Q: How does a small helical binder hold on to a surface where hydrophobic side chains lie among glutamates, arginines and amides? The target is a DinB family protein from Bacteroidota, and the binder is a 69-residue minibinder.

Target: MKTEIISKNTLLEHWLGHRNLTRQTIDRFPEEELFNFKVEGMRPFAAMVKELLGIAVPGLQEIVDNKSGELDENLNYSTKAQLLQAWDEATPQIIELFGKIPEDRFTEEFNLFGQYKSPIIHSILYFIDNEIHHRGQGYVYLRLLGIEPPFFWERE

Starting design: MSFYERLAVLARRIAKKQGTNPNYRAVFRLLRLPEDASDQELYDVLAEQLGEEMARELMEELEAAEAAQ

Computed backbone of the complex, before any changes:
Amino acid sequence: MKTEIISKNTLLEHWLGHRNLTRQTIDRFPEEELFNFKVEGMRPFAAMVKELLGIAVPGLQEIVDNKSGELDENLNYSTKAQLLQAWDEATPQIIELFGKIPEDRFTEEFNLFGQYKSPIIHSILYFIDNEIHHRGQGYVYLRLLGIEPPFFWERE
Amino acid sequence: MSFYERLAVLARRIAKKQGTNPNYRAVFRLLRLPEDASDQELYDVLAEQLGEEMARELMEELEAAEAAQ
């Protein structure tokens, strides 16, 4: 039996915990600031959430289909309720699509969105890393707004 | 239905019964089952964790969801 550091199911559980925390982070923003508050040289948090929504499910779909597509940068979410609903709808899609990827494909190269060729596991880690990265930016925004972010370990 | 599809159905139905948003991670951890777990193994875990009445209801809902496919 091959010794592995993390199983497919453990990796998914890890990601689902982060998705719970990111959902809480989105929910903490007042509507106006979610879409309009930013520091110079950066985007509002809603723009970061739209990026996450445009990458994970479509990227997993390309991997499952074994067919590169193009990144769609034109997501039209204009309310907090729409972002939260889209986030909530994406989670079961991620579960289903991730589950369809056989574990032996994780080391295969795949050209994500026709631009980012790497092993599939690296693309999956990128989906998680990108979410955590932007959630951290959201935490800074919440603090600047005088709002306490969710506790980092509340990933239940 | 696959294990992952079953997990998603269960998370939504448990959340509905509790009046909360679905927590897919919590249900994933609750089950701690392999992808190829049998219906009996799934029922046994649900009954142990949530009680026999809830487990029967959830298994019926899974059967209904599978039949609707």

A: It has to cover the nonpolar patches while leaving polar groups with partners or access to water. At the start, the binder's first helix lays Y4 against the target's L12, I95 and G99, while its second helix offers R25 and R29 to the target's E13 and E156. Every structure and binding outcome here is computed, a plausible estimate rather than a measurement.

Q: Would P22A make the binder hold the target any differently from the starting design?

A: Yes, it is predicted to bind far more strongly. The binder's P22, in the second helix, has no steady target contact, and alanine only grazes the target's N20, R23 and D88. The pose shifts, however: the binder's A8, A11 and R12 settle against the target's P92, while Y24 leaves the target's T91 and P92, and L7 loosens from its I95. Removing proline's backbone constraint may let the helices seat differently. P22A is carried forward.

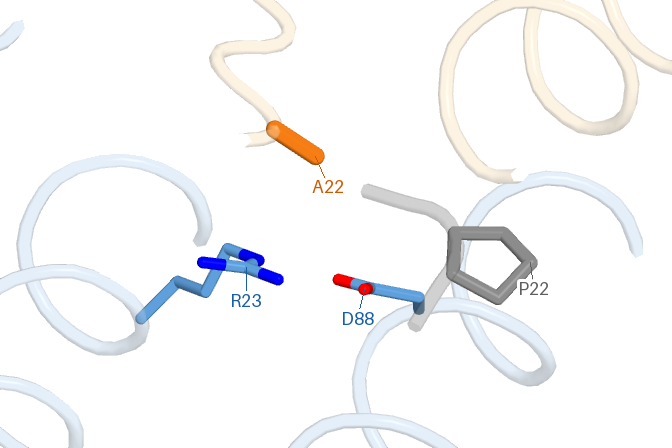
P22A near the target's R23 and D88, with the old binder laid onto the new pose, the old side chain gray, the new one orange and target residues blue. The close-ups each come from a single predicted structure, whose polar contacts are dashed; the text goes by what most predictions agree on, which may be fewer bonds.

Q: How would you categorise V27G for affinity?

A: As affinity-reducing, in the prediction. The binder's V27, in the second helix, lightly touches the target's I95, whereas glycine keeps no steady contact. Other contacts rearrange, and hydrogen bonds to the target's N20 and R23 disappear. Glycine may both weaken the helix and remove useful bulk, so valine stays.

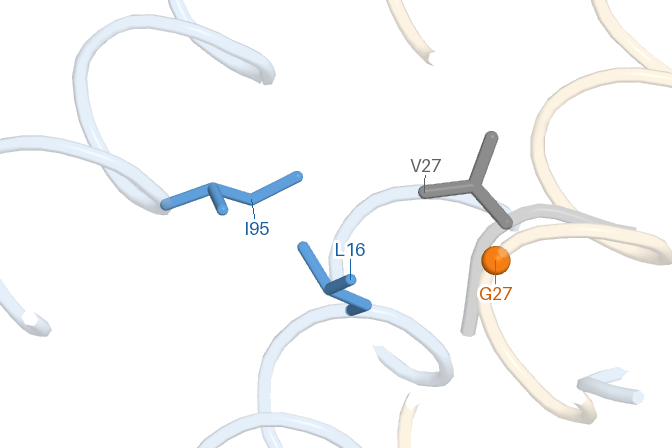
V27G with the target's L16 and I95.

Q: What is the binding outcome of L7F?

A: Predicted binding is greatly impaired. Either side chain at this first-helix position only brushes the target's I95, so the local contact explains little. Elsewhere the binder's Y4 trades packing against the target's N9 for K8, and its F28 leaves the target's E13. The larger ring may disturb how the helices sit. Leucine is retained.

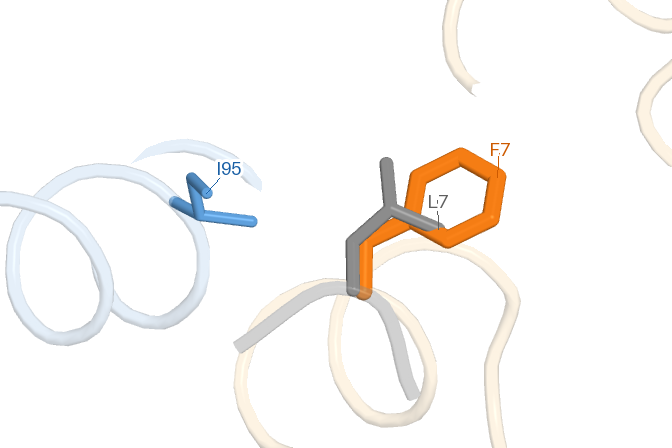
L7F beside the target's I95.

Q: Is Y4I worth synthesizing if I want tighter binding?

A: No, it is predicted to bind far worse. In the best design so far, the binder's Y4 lies against the target's N9, L12, I95 and G99 and hydrogen-bonds to N9. With isoleucine, the binder cannot be placed reliably, so its contacts are unknown. The loss of tyrosine's reach and hydroxyl is a plausible cause, and Y4 stays.

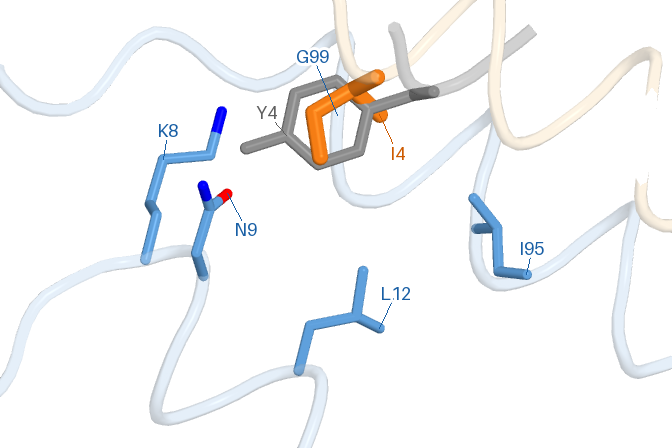
Y4I with the target's K8, N9, L12, I95 and G99.

Q: Does N23Q change how strongly the binder holds on?

A: Yes, modelled binding is stronger. The binder's N23, in the second helix, hydrogen-bonds to the target's N20; the longer glutamine gives that up and skims the target's T91 and P92. Meanwhile the binder's Y4, T20 and Y24 gain packing against the target's K8, R23 and L16, respectively, though some other contacts go. The benefit may come from this resettling. N23Q joins P22A.

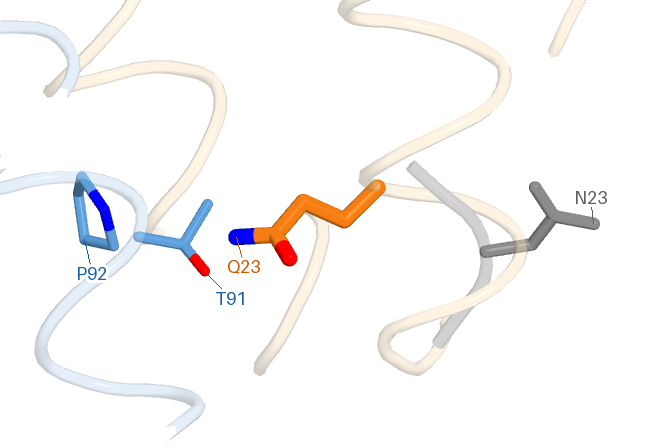
N23Q near the target's T91 and P92, with the old binder laid onto the new pose.

Q: Is F28E affinity-enhancing, affinity-reducing or neutral?

A: About neutral, as computed. The binder's F28, in the second helix, rests against the target's E13, L16, G17 and E156. Glutamate keeps the E13 contact and hydrogen-bonds to the backbone of G17, while the binder's Y24 and R32 pick up the target's R19 and E13. These gains may offset losing the ring and bringing an acid near acids. F28E is not adopted.

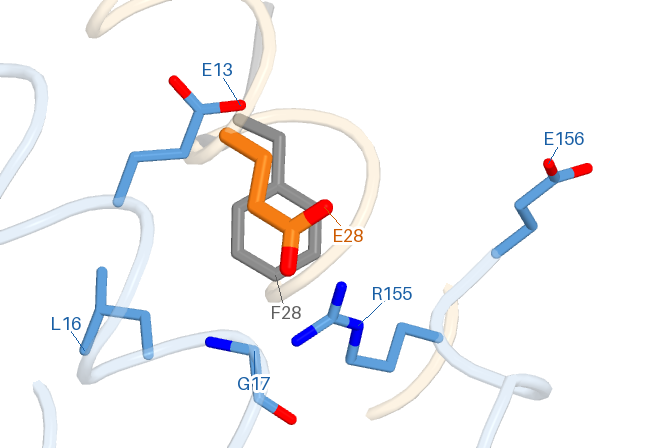
F28E among the target's E13, L16, G17, R155 and E156.

Q: How would you characterise binding with Y4K?

A: Severely impaired, according to the prediction. Lysine preserves the hydrogen bond to the target's N9 and contact with L12 and G99, but lacks tyrosine's packing against K8 and N9. The binder's L31 also loses its packing against N9. A hydrogen bond from a flexible chain seems a poor replacement for a broad ring, and tyrosine remains.

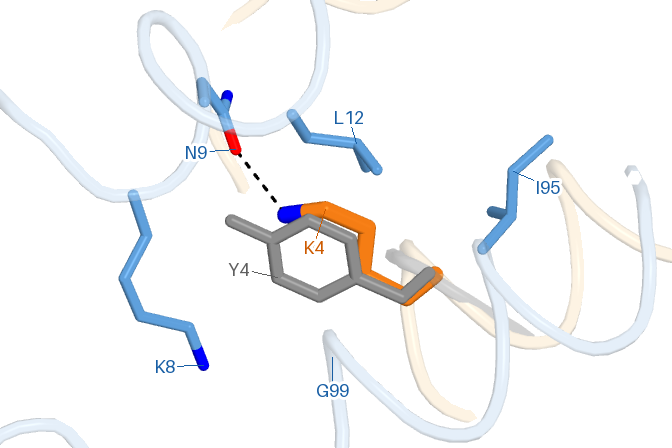
Y4K with the target's K8, N9, L12, I95 and G99.

Q: Should I make the A8Y design for a tighter binder?

A: No, it is expected to bind far more weakly. The binder's A8, in the first helix, fits against the target's P92, I95 and E96. Tyrosine keeps P92 and E96 but exchanges I95 for Q93. Despite gains elsewhere, including a salt bridge from the binder's E5 to the target's K100, Y4 loses the target's L12. The bulky ring probably wedges apart a close fit, so alanine stays.

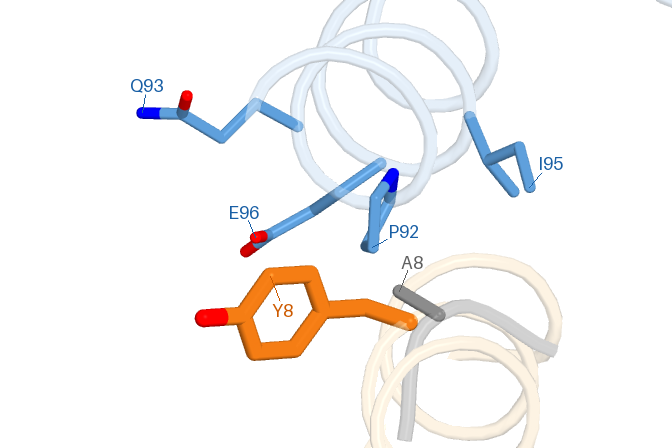
A8Y against the target's P92, Q93, I95 and E96.

Q: Would V27I bind any differently from the best design so far?

A: No, essentially no differently in the prediction. Valine and isoleucine both make only glancing contact with the target's L16 and I95. The extra carbon apparently finds nothing more to cover, and valine is kept.

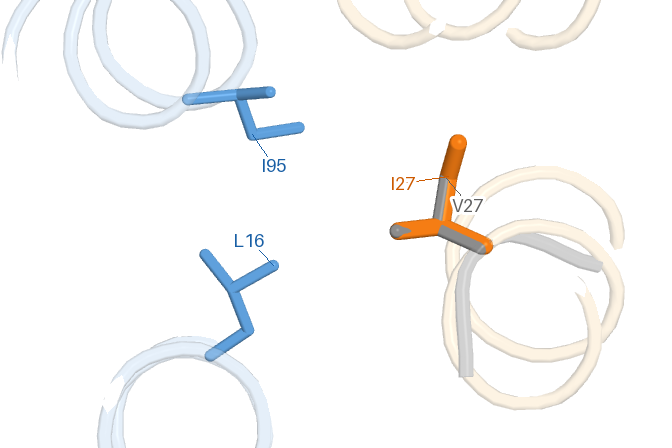
V27I with the target's L16 and I95.

Q: Which affinity category does R12K fall into?

A: Its computed effect is neutral. The binder's R12, in the first helix, leans on the target's P92, and lysine does likewise. Both offer a long hydrocarbon stem and a positive tip, which may make them interchangeable here. Arginine remains.

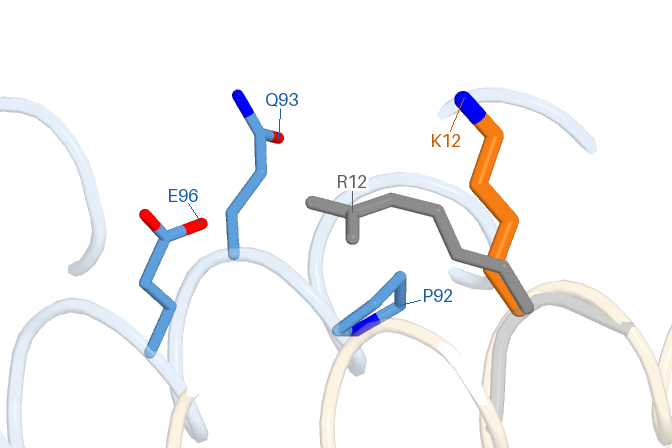
R12K near the target's P92, Q93 and E96.

Q: What happens to binding with E5Q?

A: It is predicted to be about unchanged. The binder's E5, in the first helix, puts a negative charge near the target's E96, while neutral glutamine simply rests against it. Removing a repulsion might seem helpful, but perhaps water already screens this one. The substitution is not kept.

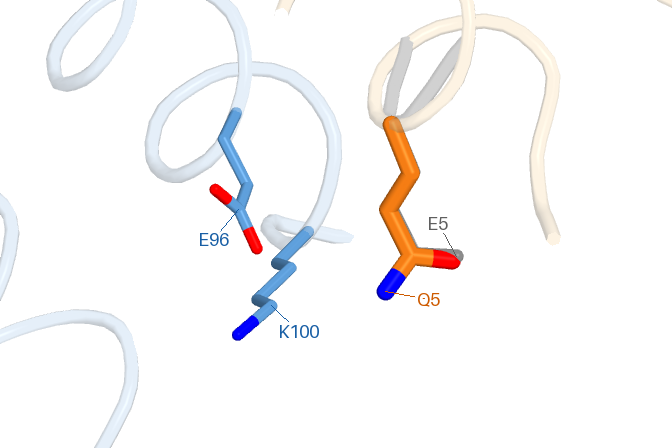
E5Q with the target's E96 and K100.

Q: Does Y4E merit synthesis if affinity is my goal?

A: No, its predicted binding is far weaker. Of tyrosine's contacts with the target's K8, N9, L12 and G99, glutamate retains only G99, and the hydrogen bond is gone. The binder's A8 also loses the target's E96. A short, charged side chain is probably ill suited to covering the target's leucine. Y4 stays.

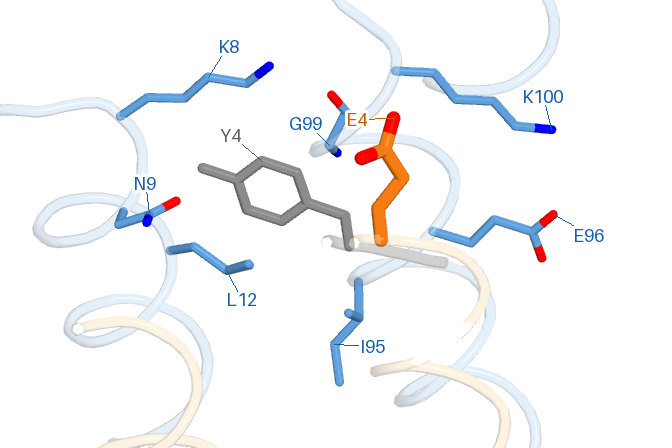
Y4E with the target's K8, N9, L12, I95, E96, G99 and K100.

Q: Would Y24I alter the strength of binding?

A: Not appreciably, as modelled. The binder's Y24, in the second helix, contacts the target's L16, N20 and T91 and hydrogen-bonds to T91. Isoleucine keeps L16 and N20 but loses T91 altogether. That suggests nonpolar coverage matters more here than the hydroxyl. The best design so far keeps tyrosine.

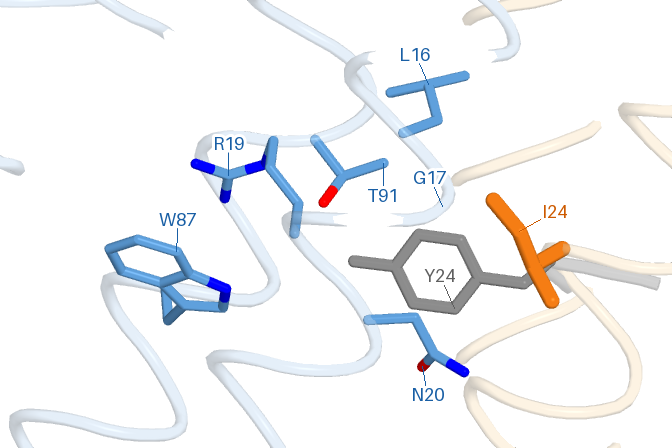
Y24I among the target's L16, G17, R19, N20, W87 and T91.

Q: How would you categorise Y4I now that N23Q is present?

A: As strongly affinity-reducing in this prediction too. Isoleucine touches the target's I95 and G99, giving up K8, L12 and N9 along with the hydrogen bond. The binder's F28 and L31 also lose packing against the target's G17 and N9, respectively. Hydrophobicity alone appears insufficient at position 4, and the substitution is dropped.

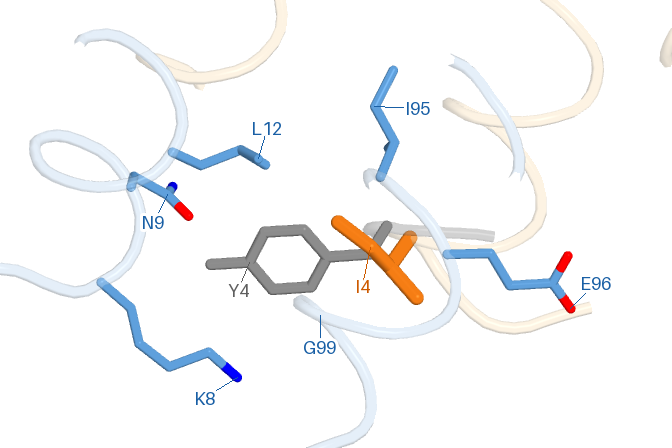
Y4I with the target's K8, N9, L12, I95, E96 and G99.

Q: How does binding fare with A11N?

A: It is predicted to be impaired. The binder's A11, in the first helix, just reaches the target's P92 and I95. Asparagine presses more fully against I95, while the binder's F28 loses the target's E13. A polar amide may be costly against that hydrophobic side chain, and asparagine also favors helices less than alanine does. A11 is retained.

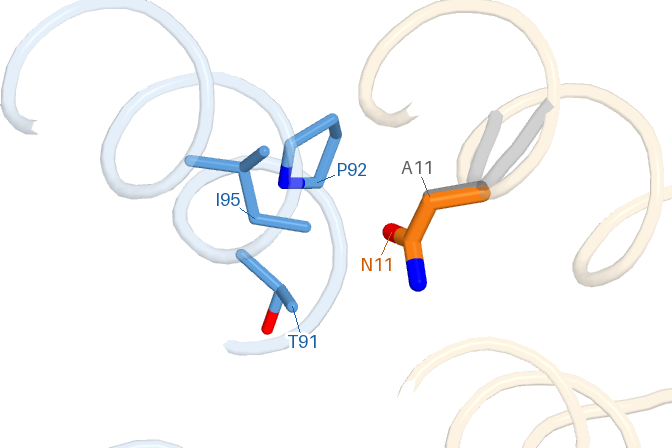
A11N beside the target's T91, P92 and I95.

Q: Is F28R worth making for tighter binding?

A: Likely yes, since predicted binding improves. Arginine keeps phenylalanine's contacts with the target's E13, L16, G17 and E156 and adds hydrogen bonds to the backbone of E13 and R155. Its stem can stand in for the ring, and its positive tip plausibly suits these acidic surroundings. The binder's A8 loses the target's E96, while Y24 and R32 gain the same contacts as with F28E, so the advantage probably lies with arginine itself. F28R is carried forward.

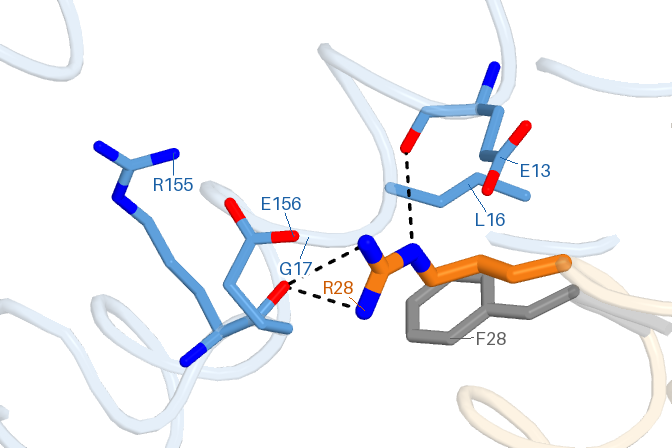
F28R among the target's E13, L16, G17, R155 and E156.

Q: Would A11F leave binding any different from the best design so far?

A: No, it is computed to be much the same. Alanine only grazes the target's P92 and I95, whereas phenylalanine lies against both and T91. Some packing is gained elsewhere, but the binder's T20 and L33 lose hydrogen bonds to the target's R23 and N9, and Y4 leaves the target's K8. Gains and losses may cancel, and alanine stays.

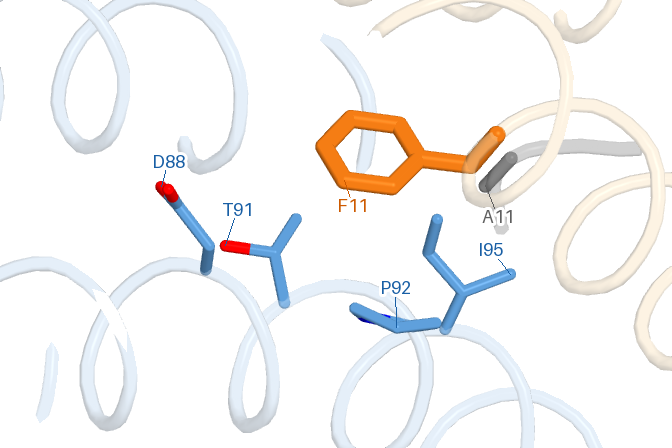
A11F with the target's D88, T91, P92 and I95.

Q: Which design comes out best overall?

A: The one carrying P22A, N23Q and F28R. It is predicted to bind far better than the start, with a confidently modelled interface.

Final design: MSFYERLAVLARRIAKKQGTNAQYRAVRRLLRLPEDASDQELYDVLAEQLGEEMARELMEELEAAEAAQ

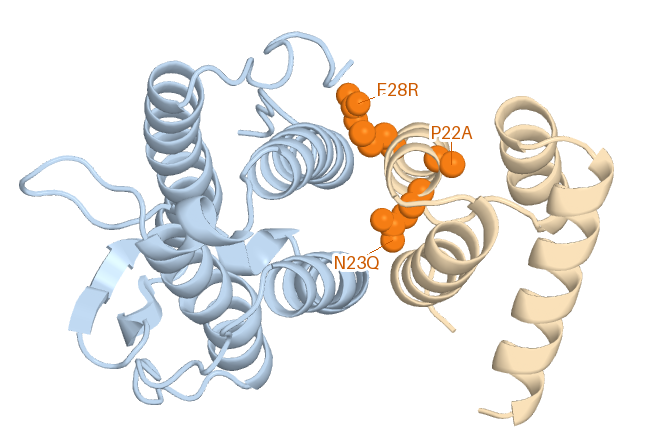
The whole final complex, with the target pale blue, the binder pale orange and the side chains changed by P22A, N23Q and F28R as orange spheres.

Q: What does this target want from a binder?

A: On the binder's first helix, the predictions favor tyrosine at position 4, covering the target's K8, L12 and G99 and hydrogen-bonding to N9, and a small alanine at 8 against the target's P92 and I95. On the second, they favor arginine at 28 beside the target's E13 and E156, with nonpolar bulk at 24 and 27 over its L16. Alanine at 22 and glutamine at 23 seem to help through the pose, as they make little contact themselves. The binder's T20, N21, L31, R32 and L33 add polar contacts, though no substitution tests them.

The predictions disfavor isoleucine, lysine or glutamate at binder position 4, phenylalanine at 7, tyrosine at 8, asparagine at 11, proline at 22 and glycine at 27. They tolerate conservative changes at 5, 12 and 27 without rewarding them. Overall, they favor preserving the close fit of the first helix while giving the target's acidic patch a long, positive side chain that can both pack and donate hydrogen bonds.